# Fitting a nanobody to a DUF86 domain-containing protein

A methionine on a helix marks this site on a bacterial DUF86 domain-containing protein, offering a flexible, nonpolar side chain on a surface that also carries many acidic residues. The binder is a nanobody of 125 residues.

Target sequence: MPKADEVRLRHMLDAGREALGYVQGRSRADLESDTMLARAVVRCLEIIGEAAARTSEATRSRYNQVPWAEMVGMRNSLIHAYFDIDLDTVWATLMDDLPPLIAKVEAILAAAHASGS

Starting nanobody: DVQLVESGGGLVQPGGSLRLSCAASGRTFSDYIMGWFRQAPGKEREFVVAIRSSGRTVDAVSLEGRFTISRDNAKNTVYLQINSLRPEDTAVYYCASRSVFSIIKIPPPKYYDYWGQGTLVTVSS

All structures and effects on binding described here are computed by structure prediction, and none is measured in a laboratory. Numbering runs sequentially along each chain and follows no antibody scheme.

In the starting model, binder Phe101 and Ile103, in the CDR3 loop, lie against that methionine, target Met74. In CDR2, binder Arg52 and Arg56 form salt bridges with target Asp97 and Asp96, respectively. Each candidate is made from the working design, the best so far, and compared with it. Substitutions carry forward only when a candidate ranks higher.

## The Met74 patch and the CDR2 edge

What happens when CDR3 receives p.Ile103Gln and p.Lys105Tyr?

Prediction: The candidate ranks far lower. Binder Ile103 rests on target Met74, Ser77 and Leu78, and binder Lys105 on target Asp86, whereas the variant cannot be placed reliably. A polar amide may suit the nonpolar patch poorly, or the lost positive charge may matter.

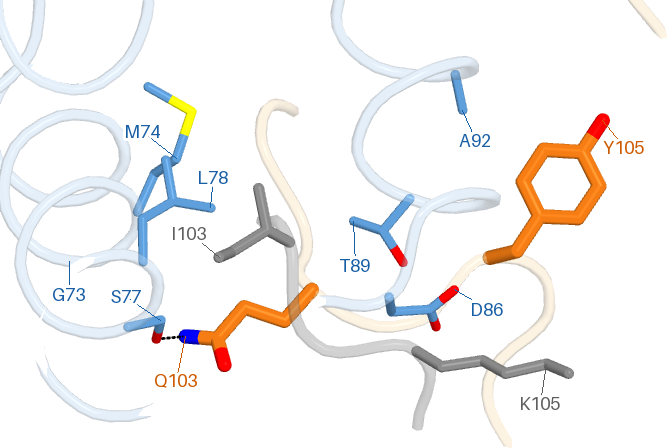
The close-up shows p.Ile103Gln and p.Lys105Tyr, with old side chains gray, new ones orange, and target residues including Met74, Leu78 and Asp86 blue. Each close-up shows one of several predicted models, with close polar atoms joined by dashes; the text goes by what most predictions agree on, which may be fewer bonds.

How does p.Val58Thr in CDR2 fare alongside p.Ile103Leu in CDR3?

Prediction: The pair is beneficial and enters the working design. Binder position 58 has no lasting target contact before or after. Leucine keeps target Met74 and Leu78 but leaves Ser77, while binder Lys105 gains a salt bridge to target Asp88. Branching farther from the backbone may fit the patch better, though neither substitution is tested alone.

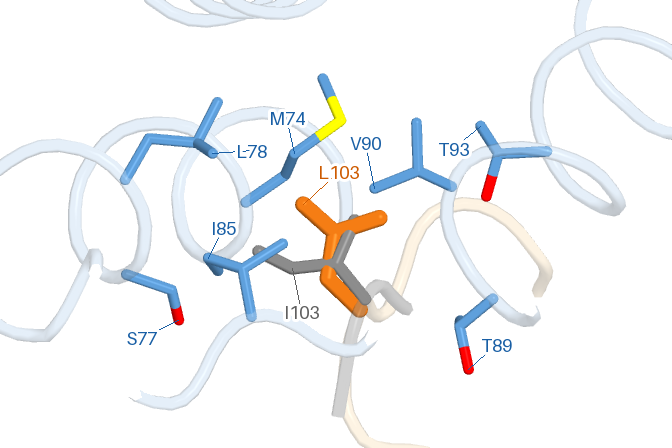
Here p.Ile103Leu appears among target Met74, Ser77 and Leu78.

What does p.Arg52His do in CDR2?

Prediction: It is strongly deleterious. The arginine lies against target Ala92 and pairs with target Asp97, and with histidine no dependable complex emerges. Shorter and mostly uncharged, histidine probably cannot sustain that salt bridge.

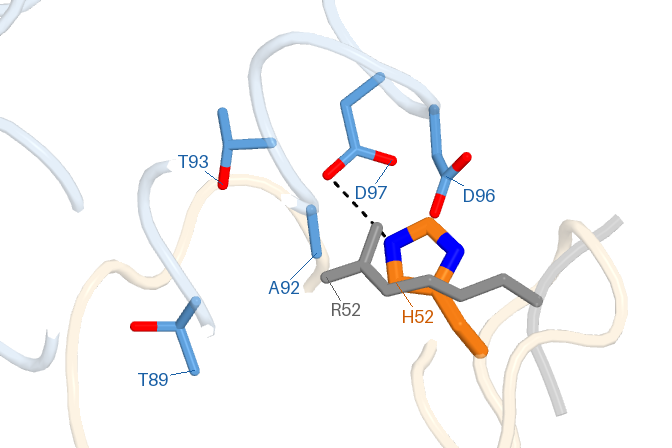
The view shows p.Arg52His near target Ala92, Asp96 and Asp97.

Where do p.Phe101Met and p.Leu103Asp, both in CDR3, leave the candidate?

Prediction: It scores far below the working design. Binder Phe101 and Leu103 both cover target Met74, with the ring also reaching target Pro67 and Leu101. The variant's placement is uncertain. Losing the broad ring and putting a charge against nonpolar surface are both plausible costs.

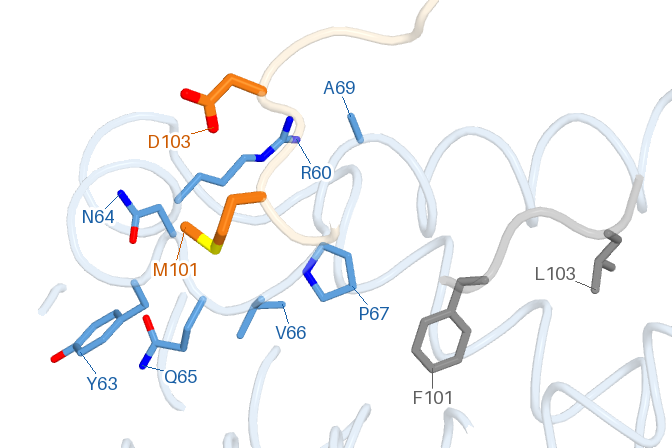
The variant with p.Phe101Met and p.Leu103Asp is laid onto the earlier pose, with target Tyr63, Val66 and Pro67 among the residues drawn.

What follows from p.Ser53Pro in CDR2?

Prediction: The candidate ranks far higher and becomes the working design. Serine has no stable contact, and proline only grazes target Asp97. Elsewhere, CDR1 engages: binder Tyr32 hydrogen-bonds to target Glu70, and binder Asp31 settles on target Pro67, although it nears the like-charged Glu70 and loses its salt bridge to target Lys104. Binder Phe101 gives up target Met71 and a backbone hydrogen bond to target Asp97. Proline restricts the backbone, so it may help by shaping the loop.

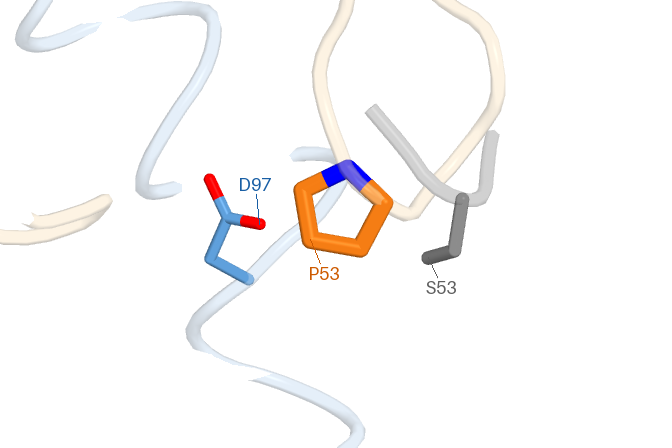
Target Asp97 is drawn beside p.Ser53Pro.

## Around target Glu70, Asp96 and Asp97

How do p.Ser99Gln and p.Tyr111Asn affect CDR3?

Prediction: Together they are strongly unfavorable. The nanobody shifts, moving binder position 99 from target Glu70 to Pro67, while binder position 111 trades a faint contact with target Asp84 for one with Glu70. The recently gained CDR1 contacts disappear and the older ones return, a reversal that may explain the drop.

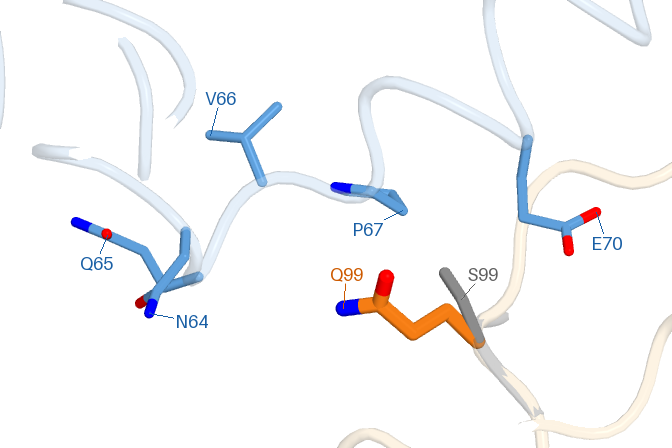
With the old binder laid onto the new pose, p.Ser99Gln is shown near target Pro67 and Glu70.

What if p.Arg56Tyr in CDR2 accompanies p.Ser102Gly in CDR3?

Prediction: This candidate ranks much lower. Binder Arg56 touches target Ala92 and bridges to target Asp96, and binder Ser102 has a backbone hydrogen bond with target Ser77. The variant finds no convincing position, perhaps because tyrosine lacks the charge or because glycine loosens the loop.

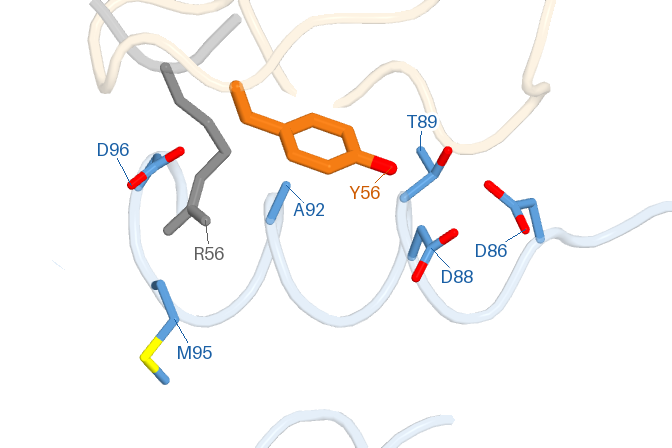
The close-up shows p.Arg56Tyr with target Ala92, Met95 and Asp96.

What comes of combining p.Arg52Ser in CDR2 with p.Phe101Arg in CDR3?

Prediction: The combination is highly deleterious. It removes both the arginine paired with target Asp97 and the ring spanning target Pro67, Met74 and Leu101, and the modelled complex becomes unreliable. Since replacing binder Arg52 alone is already costly, the share due to position 101 is unknown.

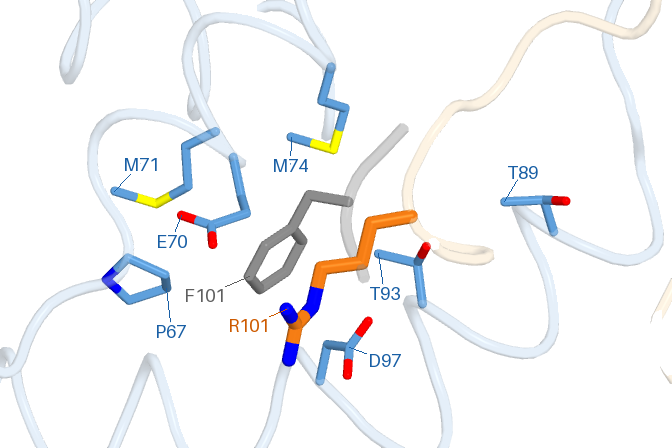
Target Pro67, Met74 and Thr93 are shown around p.Phe101Arg.

How does the design respond to p.Tyr32Gln in CDR1 and p.Val100His in CDR3?

Prediction: It scores far below the working design. Binder Tyr32 hydrogen-bonds to target Glu70, while binder Val100 rests on target Asp97 and makes a backbone hydrogen bond with target Thr93. No trustworthy arrangement replaces these. Glutamine may fall short of the tyrosine's reach, or histidine may crowd the valine's space.

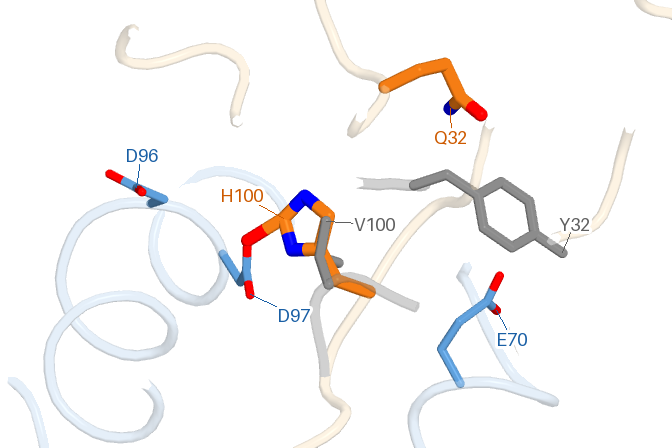
Both p.Val100His and p.Tyr32Gln appear with target Glu70, Asp96 and Asp97.

What is the effect of p.Ser99Gly alone in CDR3?

Prediction: It is very unfavorable. Serine sits against target Glu70, which glycine hardly reaches. Binder Tyr32 loses its hydrogen bond there, binder Asp31 leaves target Pro67, and binder Asp113 brings a negative charge near target Glu70. As the glutamine candidate loses the same CDR1 contacts, serine may be the size that supports them.

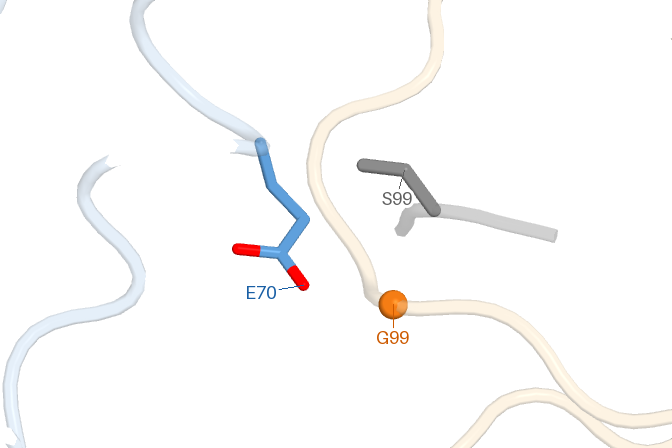
The view places p.Ser99Gly next to target Glu70.

## The target's Asp86 loop and the interface rim

Where does a candidate with p.Pro53Leu in CDR2 and p.Leu103Ile in CDR3 rank?

Prediction: It ranks far lower. Binder Pro53 only brushes target Asp97, but binder Leu103 now nestles among target Leu45, Met74, Leu78, Val90 and Thr93, its backbone bonded to that of target Asp86. The variant has no well-defined docking. Isoleucine is tolerated in the starting design, so losing proline may be the larger cost, though the pair cannot establish this.

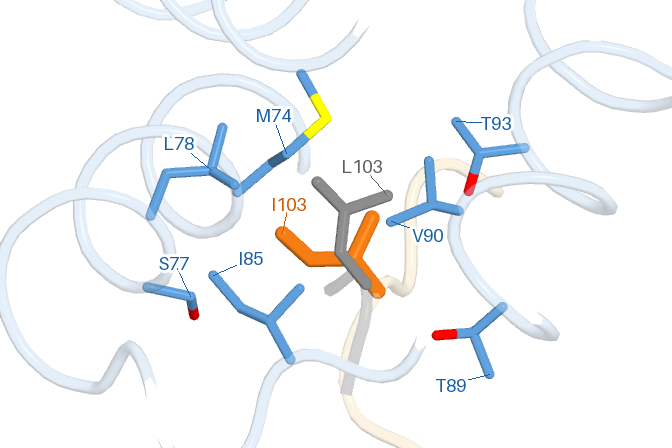
Here p.Leu103Ile is drawn with target Met74, Leu78 and Val90.

What does p.Ile104Arg bring to CDR3?

Prediction: It is favorable and is carried forward. Arginine retains the contact with target Asp84 and the backbone hydrogen bond to target Thr89, but leaves target Ser77, as does binder Ser102. Binder Asp31 regains its salt bridge to target Lys104, and binder Phe101 exchanges target Asp97 for Met71. Positive charge plausibly suits this acidic stretch, although the arginine forms no modelled salt bridge.

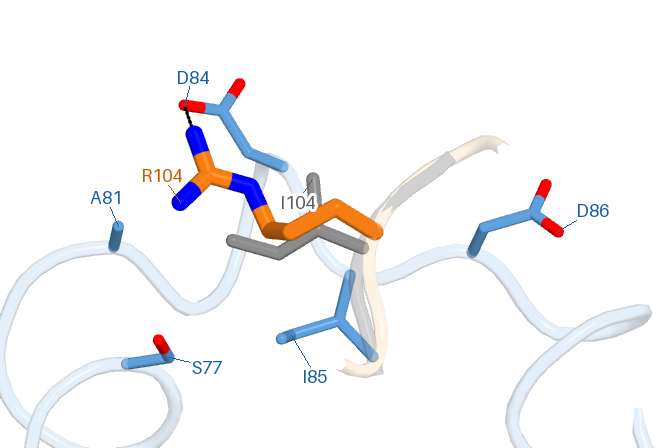
The close-up shows p.Ile104Arg near target Ser77, Asp84 and Asp86.

How does p.Asp31Gly in CDR1 turn out?

Prediction: It is strongly deleterious. The aspartate lies on target Pro67 and pairs with target Lys104, and with glycine the nanobody's position becomes doubtful. Lost side-chain contact or added loop flexibility could be responsible.

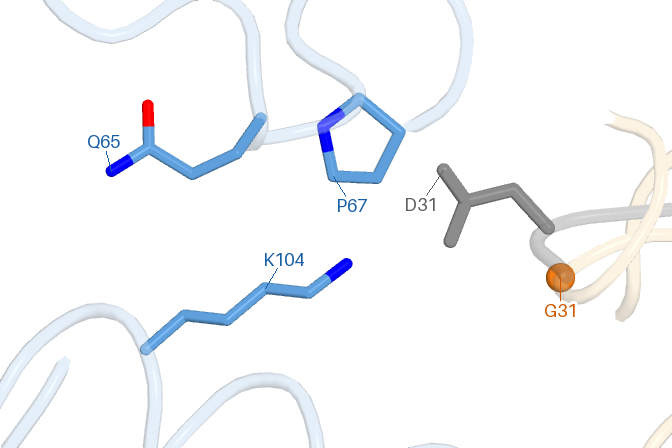
The p.Asp31Gly variant is laid onto the earlier pose beside target Gln65, Pro67 and Lys104.

What results from p.Ser54Leu in CDR2 with p.Tyr111Gly in CDR3?

Prediction: The candidate scores far below the working design. Leucine touches target Asp96 and Pro100 but lacks serine's hydrogen bond to Asp96, and glycine loses a glancing contact with target Asp84. Binder Arg52 and Val100 also lose hydrogen bonds to target Thr93. The added packing may not repay these polar losses, though glycine could also unsettle CDR3.

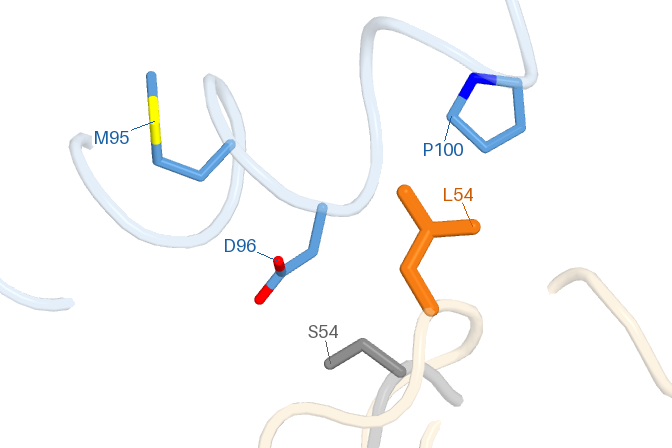
Target Met95, Asp96 and Pro100 accompany p.Ser54Leu.

## The middle of CDR3

What difference does p.Val100Ile make?

Prediction: It is about neutral, so valine stays. Both side chains rest on target Asp97, suggesting room for an extra carbon. The backbone hydrogen bond to target Thr93 drops out, as does the salt bridge from binder Asp31 to target Lys104, so neither seems indispensable.

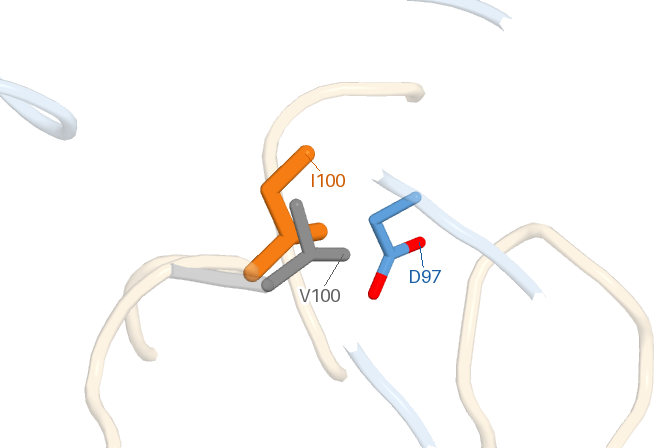
The view shows p.Val100Ile beside target Asp97.

How does p.Ile33Val in CDR1 fare with p.Ser102Asp in CDR3?

Prediction: The candidate scores above the working design and replaces it. Binder position 33 makes no persistent target contact with either residue, and binder position 102 only skims target Thr89 before and after. The contacts do not explain this gain.

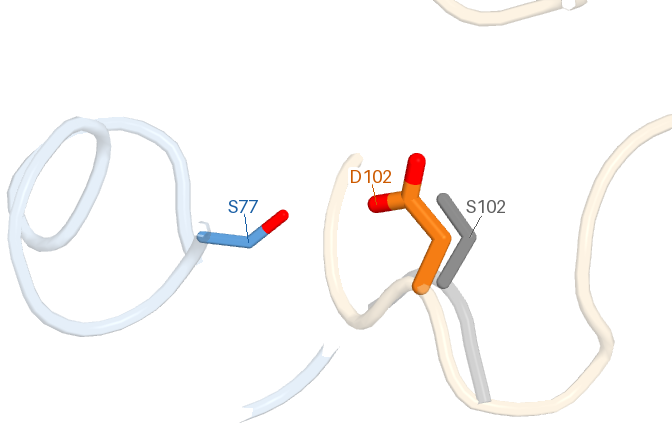
Here p.Ser102Asp is drawn with target Ser77.

What happens with p.Arg104Leu?

Prediction: The candidate ranks lower. Leucine keeps target Asp84 and the backbone hydrogen bond to target Thr89, and adds contact with target Ile85. Arginine nevertheless outranks both leucine and isoleucine, suggesting that charge matters more here than nonpolar packing.

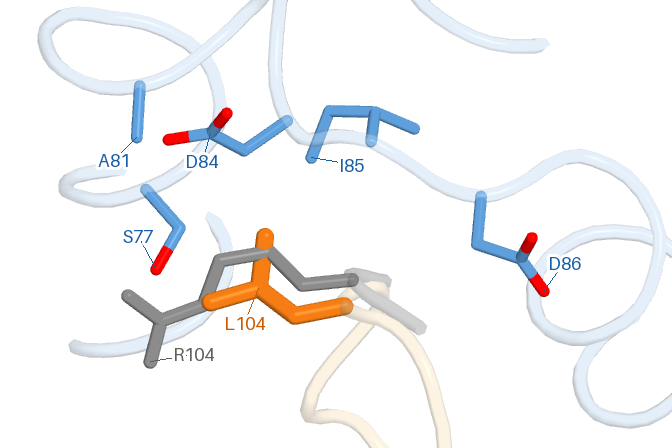
The close-up shows p.Arg104Leu near target Asp84, Ile85 and Asp86.

What do p.Phe101Tyr and p.Leu103Arg do together?

Prediction: They are highly unfavorable. Binder Phe101 and Leu103 cover a largely nonpolar surface that includes target Met71, Met74, Leu78 and Val90, and the variant cannot be docked with confidence. Burying either a hydroxyl or a charged guanidinium group there may be costly.

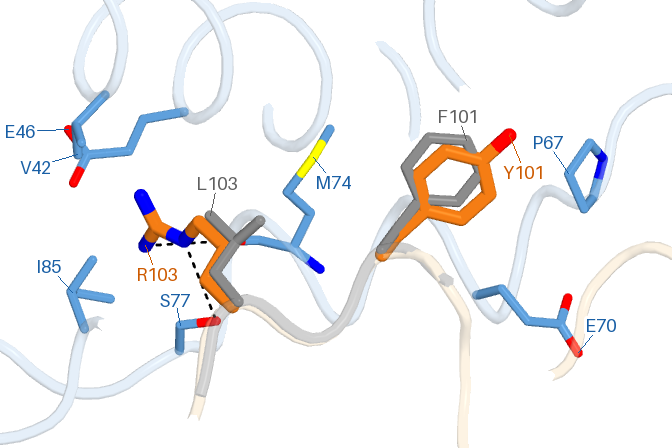
Both p.Leu103Arg and p.Phe101Tyr appear with target residues including Glu46, Glu70 and Met74.

## The whole interface

The best design is the candidate that adds p.Ile33Val and p.Ser102Asp to the retained p.Ser53Pro, p.Val58Thr, p.Ile103Leu and p.Ile104Arg. It ranks far higher than the start, and its interface is confidently predicted.

Final nanobody: DVQLVESGGGLVQPGGSLRLSCAASGRTFSDYVMGWFRQAPGKEREFVVAIRPSGRTTDAVSLEGRFTISRDNAKNTVYLQINSLRPEDTAVYYCASRSVFDLRKIPPPKYYDYWGQGTLVTVSS

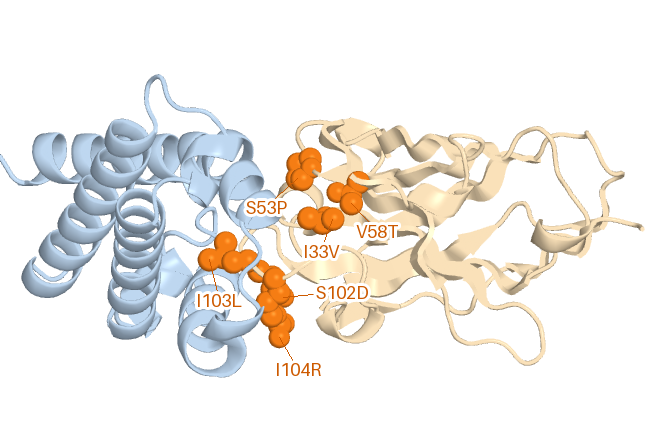
The whole complex shows the target in pale blue and the binder in pale orange, with side chains that differ from the start as orange spheres.

The predictions favor a nonpolar center, with binder Phe101 and Leu103 over target Met74. Every candidate placing a polar or charged side chain at either position ranks far lower, although each carries two substitutions.

Around that center, they favor partners for the target's acids: binder Arg52 for target Asp97, binder Ser54 and Arg56 for target Asp96, binder Tyr32 and Ser99 for target Glu70, and binder Arg104 near target Asp84. Single substitutions support Arg52, Ser99 and Arg104 most directly. They also support binder Asp31 against target Pro67, and binder Pro53, which probably acts through loop shape.

The changes to avoid, by these predictions, are polar groups in the center, loss of the CDR2 arginines, and glycine in place of the contacting side chains at binder positions 31 and 99.